Side-chain substitutions in a minibinder against an Hpt domain-containing protein

The target is an Hpt domain-containing protein from an unclassified Roseinatronobacter.

Target sequence: MTSEVLDHETLAALLEAGGIEIAAALAEQLTNDFTRIHDSADAQISRLDLGEKPDFKAIHMIAHEMKGLALTIGAHKLADVSLRAEVLARDKDGEALASHLPEFTALCDRVRDALEQSIESLIT

Starting binder sequence: MSKRKERYKKKVPKLADRLKRLFRFLRSSSSSSKSSRKYLALLRFALVVVDQVLYALVDSDDDDEEIIDYAISKFEFVENLLQRFLSLIKQ

The predicted pose of the binder on its target:
């Protein structure tokens, strides 16, 4: 359910703050950031699956970024999961990251889907 | 690249200060307005993006051209957003 992973009222407050031009700019930026972060995390999962060393600095950076974005749009579960990824990357815990990153990317996808649905209903 | 990165590292705190001052002003000026709450949500988002820009610029290596370019593009996004917002509230 989209409401389970994303607080629609929080997102609406953000998107309705400045009219259609600002809403469109925010929607585009949010979509681009979610896609970039998801794809970066997927790349790290692939490295881990092949037995390669993950890029802990890159993971830390995208996890920190997603935590901030998730909080501003009302995606509190994603913010919690992002904080966990951030801590694991900081601690260079590759084994725990291998277990955790699939949960992180799956939740990014669920929130992105909910975000797209909310954007469509609020801007169209 | 190093000079451009260092230039923006100096610009980011100034933008953050402008956003923080505007945020505090709007918060103190209206406590219950629906428009005020939406404006504060927008400014909080902008501050989150500015934090991400600073984080990327401080943490990146000088030869991380893609990371630095993207951070600068996000900085310019926030500057543009602030200009649009200021135009809006002056109406």
């Amino acid at each position: 359910m989209t409401s389970e992973v994303l607080d629609h009222e929080t997102l609406a407050a953000l998107l309705e703050a400045g009219g259609i031009e600002i809403a469109a700019a925010l929607a585009e930026q949010l979509t681009n950031d979610f896609t970039r972060i998801h794809d970066s995390a997927d790349a790290q999962i692939s490295r881990l699956d092949l037995g390669e060393k993950p890029d802990f600095k890159a993971i830390h950076m995208i996890a920190h970024e997603m935590k901030g974005l998730a909080l501003t749009i009302g995606a509190h579960k994603l913010a919690d999961v992002s904080l966990r990824a951030e801590v694991l990357a900081r601690d260079k815990d590759g084994e725990a990251l291998a277990s955790h990153l699939p949960e992180f990317t799956a939740l990014c996808d669920r929130v992105r889907d909910a975000l797209e649905q909310s954007i469509e209903s609020l801007i169209t | 690249m190093s000079k451009r990165k260092e230039r923006y590292k100096k610009k980011v705190p100034k933008l953050a200060d402008r956003l923080k001052r505007l945020f505090r002003f709007l918060r103190s000026s209206s406590s219950s307005s629906k428009s005020s709450r939406k404006y504060l949500a927008l400014l909080r988002f902008a501050l989150v993006v500015v934090d991400q820009v600073l984080y990327a610029l401080v943490d990146s290596d000088d030869d991380d051209e893609e990371i630095i370019d993207y951070a600068i593009s996000k900085f310019e996004f926030v500057e543009n957003l602030l200009q649009r917002f200021l135009s809006l509230i002056k109406q």

Every structure here is predicted, and every binding outcome is inferred from those predictions rather than measured.

The first design carries p.Phe77Arg in binder helix 3, where the phenylalanine rests against target Ala25, Leu26 and Gln29. It is predicted to bind worse than the starting design, which remains the current lead. Arg77 only grazes target Gln29, and binder Leu42 and Arg84 lose contact with target Ile22. A flexible, charged side chain is probably a poor replacement for a ring on this largely nonpolar patch.

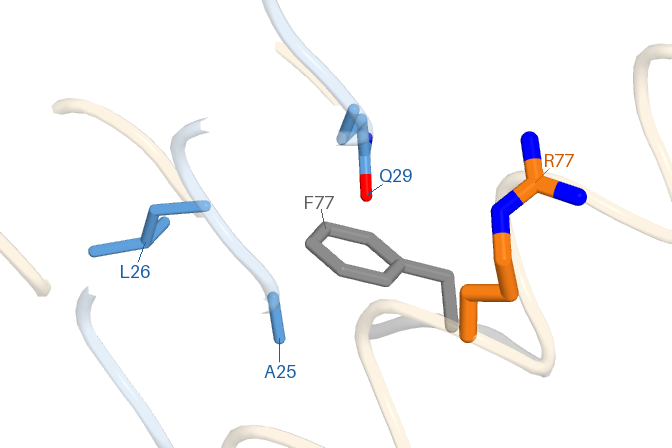
Binder p.Phe77Arg beside target Ala25, Leu26 and Gln29, with the old side chain in gray, the new one in orange and target residues in blue. These views use one predicted model apiece and draw its polar contacts as dashes; the text counts only contacts that most of the models share.

In p.Arg44Lys/p.Arg84Trp, the replaced residues are Arg44 of helix 2, which brushes target Thr72, and Arg84 of helix 3, which lies against target Ile22. The pair is predicted to destabilize the complex greatly. Lys44 makes no lasting contact, while Trp84 meets target Gly18 and Ile22. Binder Lys38 loses its contact with target Ala13 and its salt bridge to Glu16, and binder Leu42 leaves target Leu14. The bulky indole may displace this end of the binder, although neither substitution is tested alone.

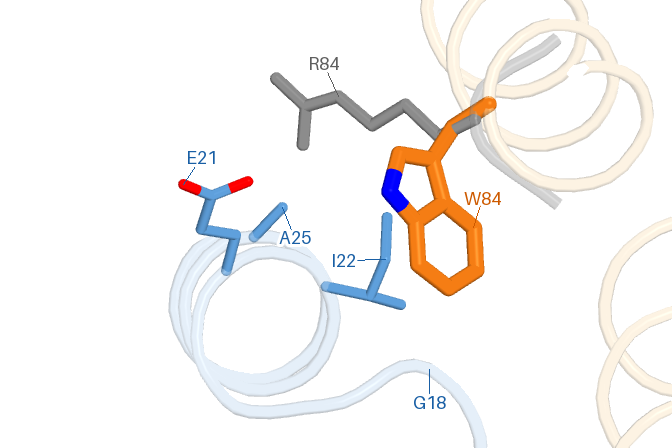
Binder p.Arg84Trp with target Gly18, Glu21, Ile22 and Ala25.

The substitution p.Leu42Lys changes a helix 2 leucine that sits among target Leu14, Ala17, Ile22 and Leu26. This design is expected to be a much weaker binder. The lysine keeps most of that packing and hydrogen bonds to the target backbone at Leu14, Glu16 and Ala17, while binder Leu81 loses target Ile22. The new bonds probably do not repay the cost of placing a charge among hydrophobic side chains.

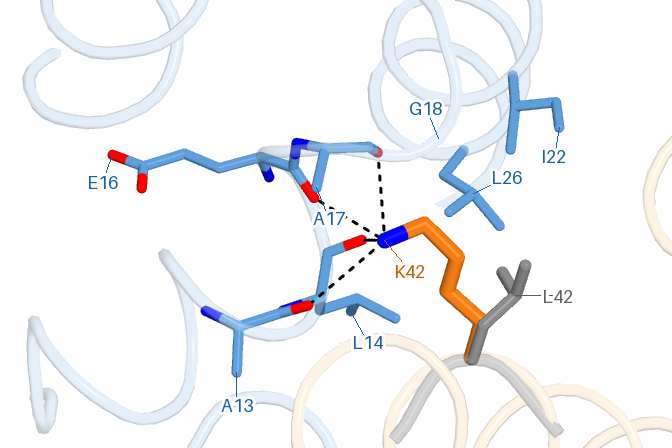
Binder p.Leu42Lys among target Leu14, Glu16, Ala17, Ile22 and Leu26.

The next design is p.Phe45Ser/p.Gln52Trp/p.Arg84Tyr. In helix 2, Phe45 contacts target Leu14, Leu26, Leu30 and Thr72, and Gln52 lies against target Glu65 and hydrogen bonds to its backbone; Arg84 touches target Ile22. Together the substitutions are expected to hurt severely. The binder can no longer be placed reliably on the target, so new contacts cannot be assigned. Removing the ring from the leucine cluster is a plausible cause, but the other changes may contribute.

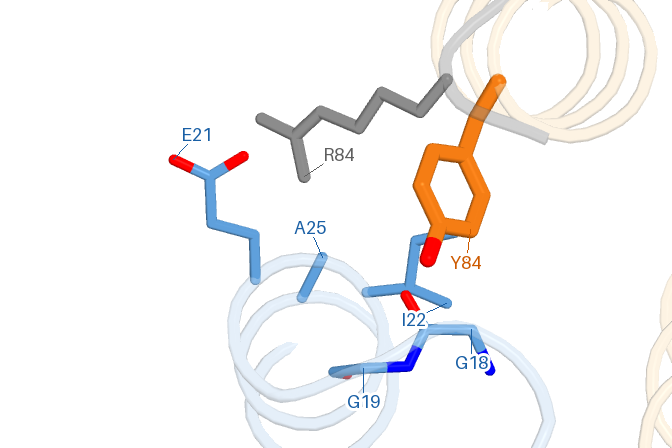
Binder p.Arg84Tyr, overlaid on the current lead's pose, with target Gly18, Gly19, Glu21, Ile22 and Ala25.

With p.Leu42Met, the leucine next to target Leu14, Ala17, Ile22 and Leu26 becomes a longer, unbranched residue. The design is predicted to bind worse. Met42 retains only target Ala17, and binder Asp59 loses contact with target Met61. Hydrophobic character alone seems insufficient here, and the branched shape of leucine may fit better.

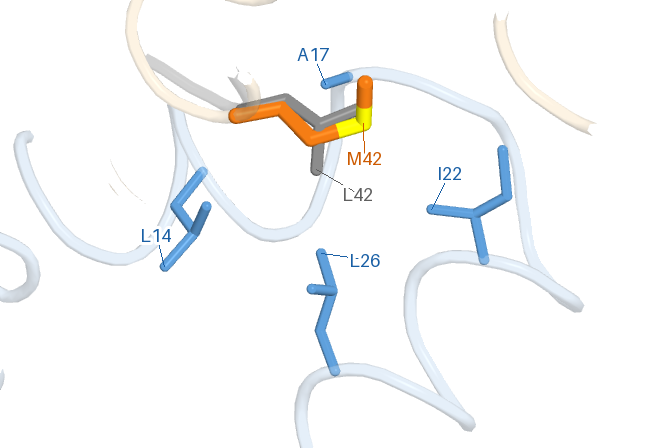
Binder p.Leu42Met with target Leu14, Ala17, Ile22 and Leu26.

In helix 3, p.Tyr70Ala replaces a tyrosine that hydrogen bonds to target Asp33 and leans on Arg36. The substitution is predicted to destabilize the complex. Ala70 has no stable contact with the target, and no other contacts change, so the loss of the tyrosine's own interactions is the likely cost in this background.

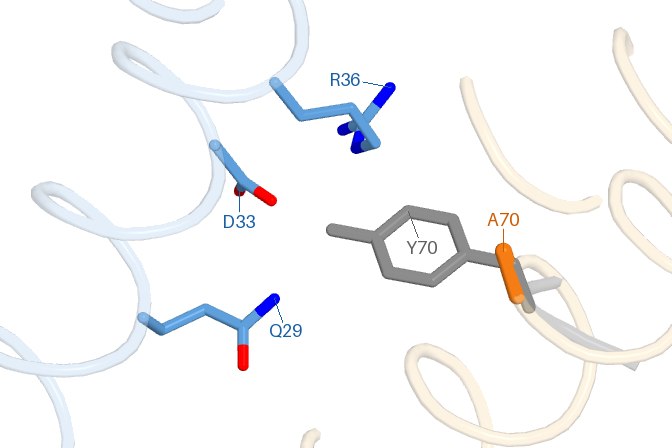
Binder p.Tyr70Ala with target Gln29, Asp33 and Arg36.

The design p.Lys38Ile alters a helix 2 lysine that runs along target Ala13, Glu16 and Ala17 and forms a salt bridge with Glu16. It is predicted to bind far worse. Ile38 touches target Ala17 and Gly18, and binder Leu42 separates from target Leu14, Ile22 and Leu26. New hydrogen bonds from binder Gln52 and Tyr70 do not compensate. Lysine probably both pairs with the acidic residue and helps seat this part of the helix.

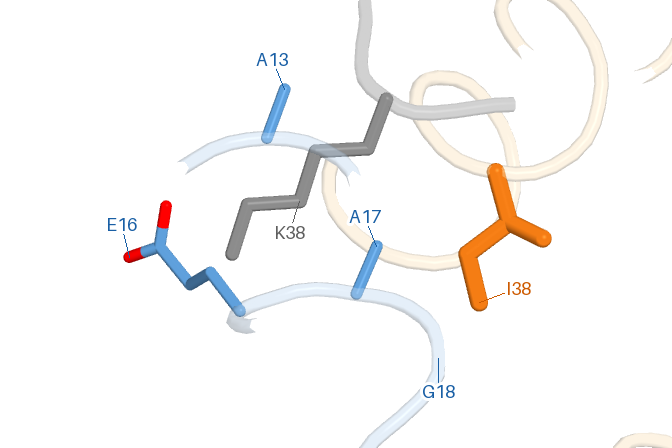
Binder p.Lys38Ile with target Ala13, Glu16, Ala17 and Gly18.

Both residues changed in p.Arg44Gln/p.Ile67Phe are peripheral: Arg44 just reaches target Thr72, and Ile67 of helix 3 just reaches target Met61. The combination is expected to hurt. Phe67 settles against target Met61, but Gln44 has no consistent partner, and binder Lys38 and Leu42 lose target Ala13 and Leu14, respectively. These losses may outweigh the local gain, though they cannot be traced to either substitution.

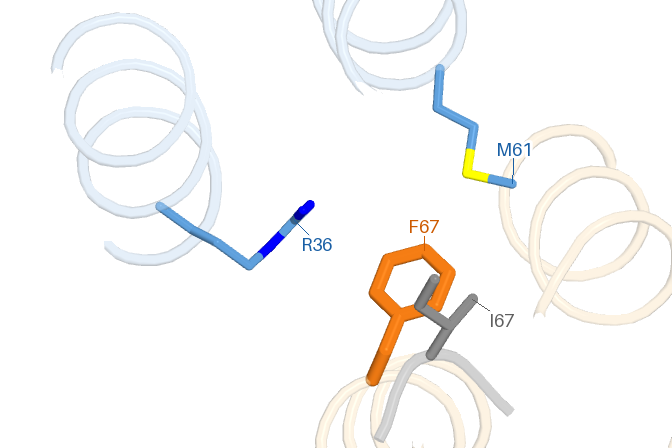
Binder p.Ile67Phe with target Arg36 and Met61.

The design p.Leu42Ile/p.Phe45Asn changes neighboring turns of helix 2, whose side chains share target Leu14 and Leu26. A much weaker binder is expected. The prediction gives no dependable arrangement of the two proteins. A small polar amide is probably ill suited to the leucines around binder position 45, although the altered branching at position 42 could also matter.

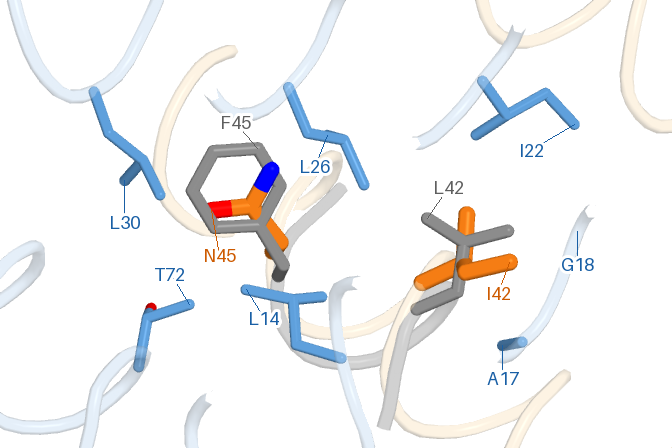
Binder p.Leu42Ile/p.Phe45Asn with target Leu14, Ala17, Ile22, Leu26, Leu30 and Thr72.

In p.Phe45Gln/p.Tyr70Asn, amides replace the ring facing the target's leucine cluster and the ring beside target Asp33 and Arg36. This is predicted to destabilize the complex greatly, and the binder's position is again uncertain. Every design with a polar, nonaromatic residue at position 45 shares this result, which suggests a need for the ring, although each also carries other substitutions.

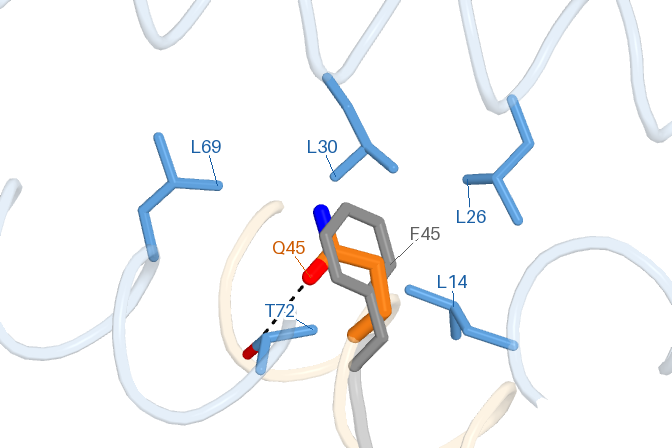
Binder p.Phe45Gln with target Leu14, Leu26, Leu30, Leu69 and Thr72.

Farther along helix 2, p.Asp51Glu/p.Tyr55Phe changes an aspartate that hydrogen bonds to target His64 and a tyrosine that covers target His60, Met61 and His64 while hydrogen bonding to His60. The design is predicted to bind better and becomes the current lead, so both substitutions carry forward. Glu51 keeps the bond to target His64 and also lies against it. Phe55 preserves the ring contacts without the hydrogen bond, and binder Ile67 closes on target Met61. The longer acid may reach the histidine more easily, and the hydroxyl appears dispensable, but their separate effects are unknown.

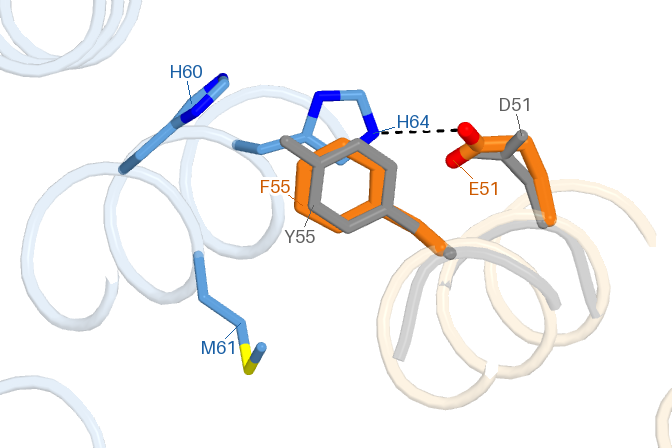
Binder p.Asp51Glu/p.Tyr55Phe with target His60, Met61 and His64.

The substitution p.Phe45Tyr adds a hydroxyl to the ring that contacts target Leu14, Leu26, Leu30 and Thr72. It is predicted to stabilize the complex and joins the current lead. Tyr45 keeps these partners except Leu30. Binder Tyr70 loses a hydrogen bond to target Arg36 seen in the preceding lead, and binder Lys74 loses its salt bridge to target Asp33. Retaining the ring probably preserves the fit, but the contacts do not explain the gain.

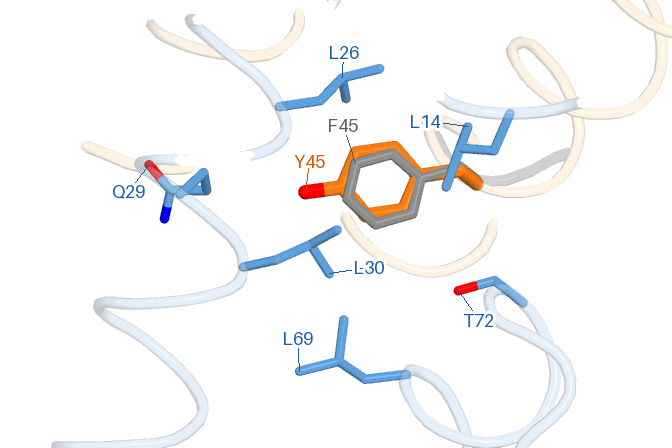
Binder p.Phe45Tyr with target Leu14, Leu26, Gln29, Leu30, Leu69 and Thr72.

In p.Tyr39His/p.Asp61Leu, the helix 2 tyrosine skims target Ala17, and the loop aspartate forms a salt bridge with target Lys57. Predicted binding is essentially unchanged, and the current lead stands. His39 remains marginal, while Leu61 rests against target Lys57. Nonpolar contact may make up for the charge pair, or that pair may contribute little.

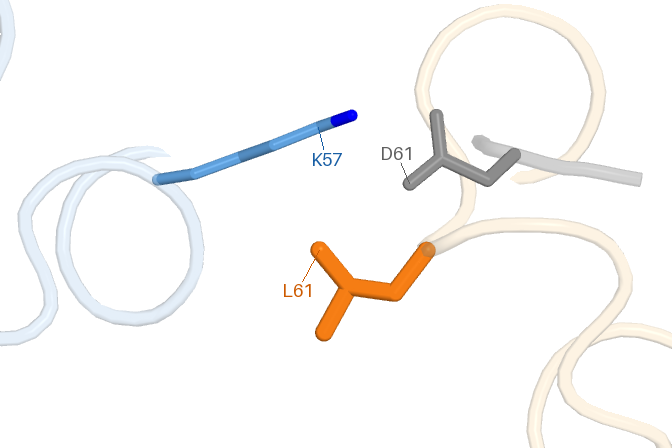
Binder p.Asp61Leu with target Lys57.

The design p.Leu81Asn replaces a helix 3 leucine lying on target Ile22 and Leu26. It is expected to be a weaker binder. Asn81 hardly reaches target Ile22, and binder Arg84 also loses that residue. Asparagine is close to leucine in size, so its polarity is probably what suits this hydrophobic surface poorly.

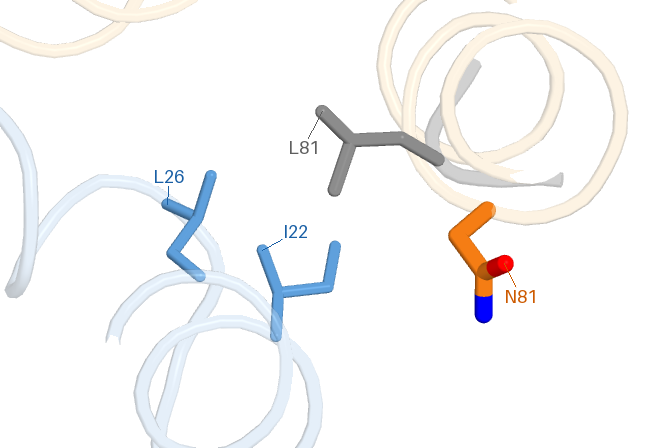
Binder p.Leu81Asn with target Ile22 and Leu26.

The pair p.Gln52Asn/p.Tyr70Ala shortens the glutamine bonded to the backbone of target Glu65 and removes a tyrosine that, in the current lead, hydrogen bonds to target Gln29 and Asp33 and touches Arg36. The design is predicted to bind about equally well and is not retained. Asn52 touches target Glu65 without the hydrogen bond, Ala70 has no steady partner, and binder Tyr45 gains target Leu30. Since p.Tyr70Ala alone is expected to hurt the starting design, either Asn52 offsets the loss or the current lead depends less on Tyr70.

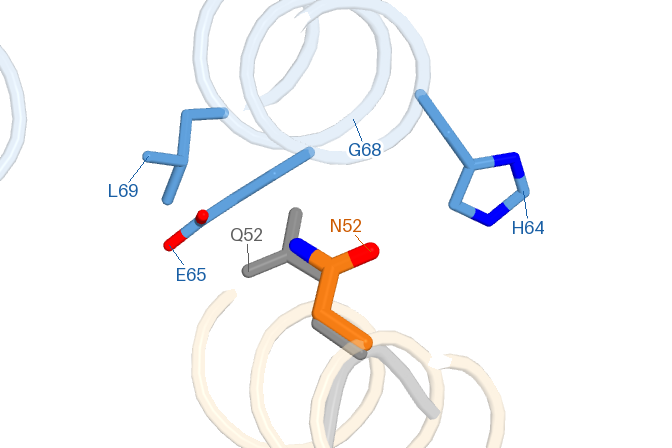
Binder p.Gln52Asn with target His64, Glu65, Gly68 and Leu69.

The design p.Tyr39His/p.Gln52Phe/p.Leu88Tyr changes the tyrosine near target Ala17, the glutamine on target Glu65 and a helix 3 leucine on target Gly18. The combination is expected to help, and it becomes the current lead. His39 still only skims target Ala17, but Phe52 spans target Met61 and Glu65, and Tyr88 covers target Gly18 and Gly19. Binder Ala56 gains target Met61, and binder Tyr70 trades its hydrogen bond to target Gln29 for bonds to Arg36 and Glu65. Broader packing over the methionine and the glycine loop is a likely reason, though no substitution can be credited alone.

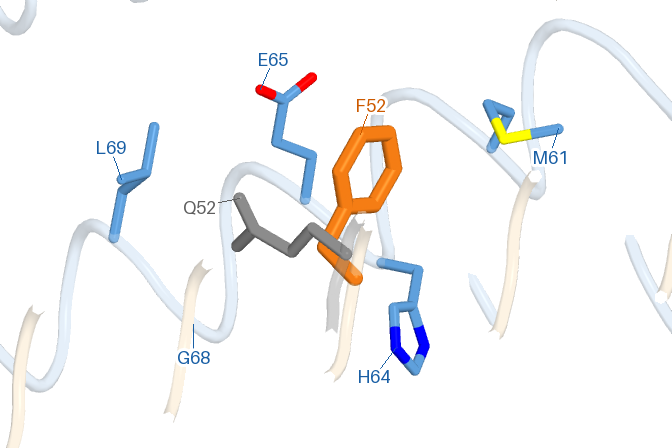
Binder p.Gln52Phe with target Met61, His64, Glu65, Gly68 and Leu69.

The best design overall is therefore p.Tyr39His/p.Phe45Tyr/p.Asp51Glu/p.Gln52Phe/p.Tyr55Phe/p.Leu88Tyr. It is predicted to bind far better than the starting design, and its interface is modelled with confidence.

Final binder sequence: MSKRKERYKKKVPKLADRLKRLFRFLRSSSSSSKSSRKHLALLRYALVVVEFVLFALVDSDDDDEEIIDYAISKFEFVENLLQRFLSYIKQ

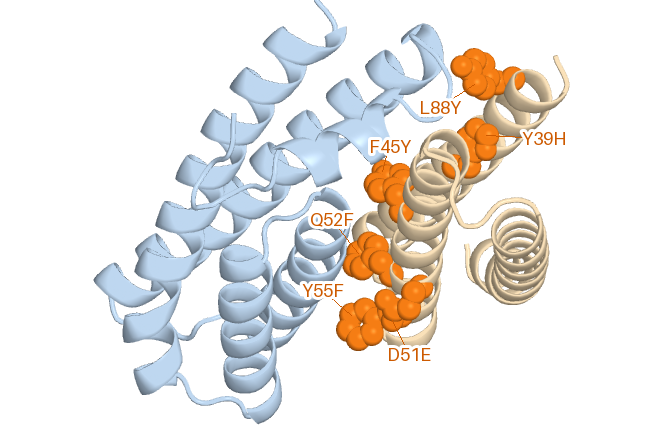
The whole final complex, with the target in pale blue, the binder in pale orange and side chains that differ from the start as orange spheres.

The predictions favor a binder whose helices 2 and 3 cover the hydrophobic surface around target Leu14, Ile22 and Leu26. On the binder, this means an aromatic ring at position 45, preferably tyrosine, with phenylalanine at 77 and leucine at 81. Leucine is also preferred to methionine or lysine at 42, although in the final model it retains only target Ala17. Beside this patch, binder Lys38 pairs with target Glu16.

Around target His60, Met61 and His64, the favored binder has glutamate at 51 and phenylalanine at 52 and 55, and it places Tyr88 over the target's glycine loop. These preferences all come from combined substitutions. Binder positions 39 and 61 appear tolerant, and the value of Tyr70 depends on the surrounding sequence. The predictions argue against charged or small polar residues at the binder's hydrophobic positions, against losing Lys38 and, less certainly, against large aromatic residues at 84. Added hydrogen bonds are not expected to rescue a design that disturbs the nonpolar patch.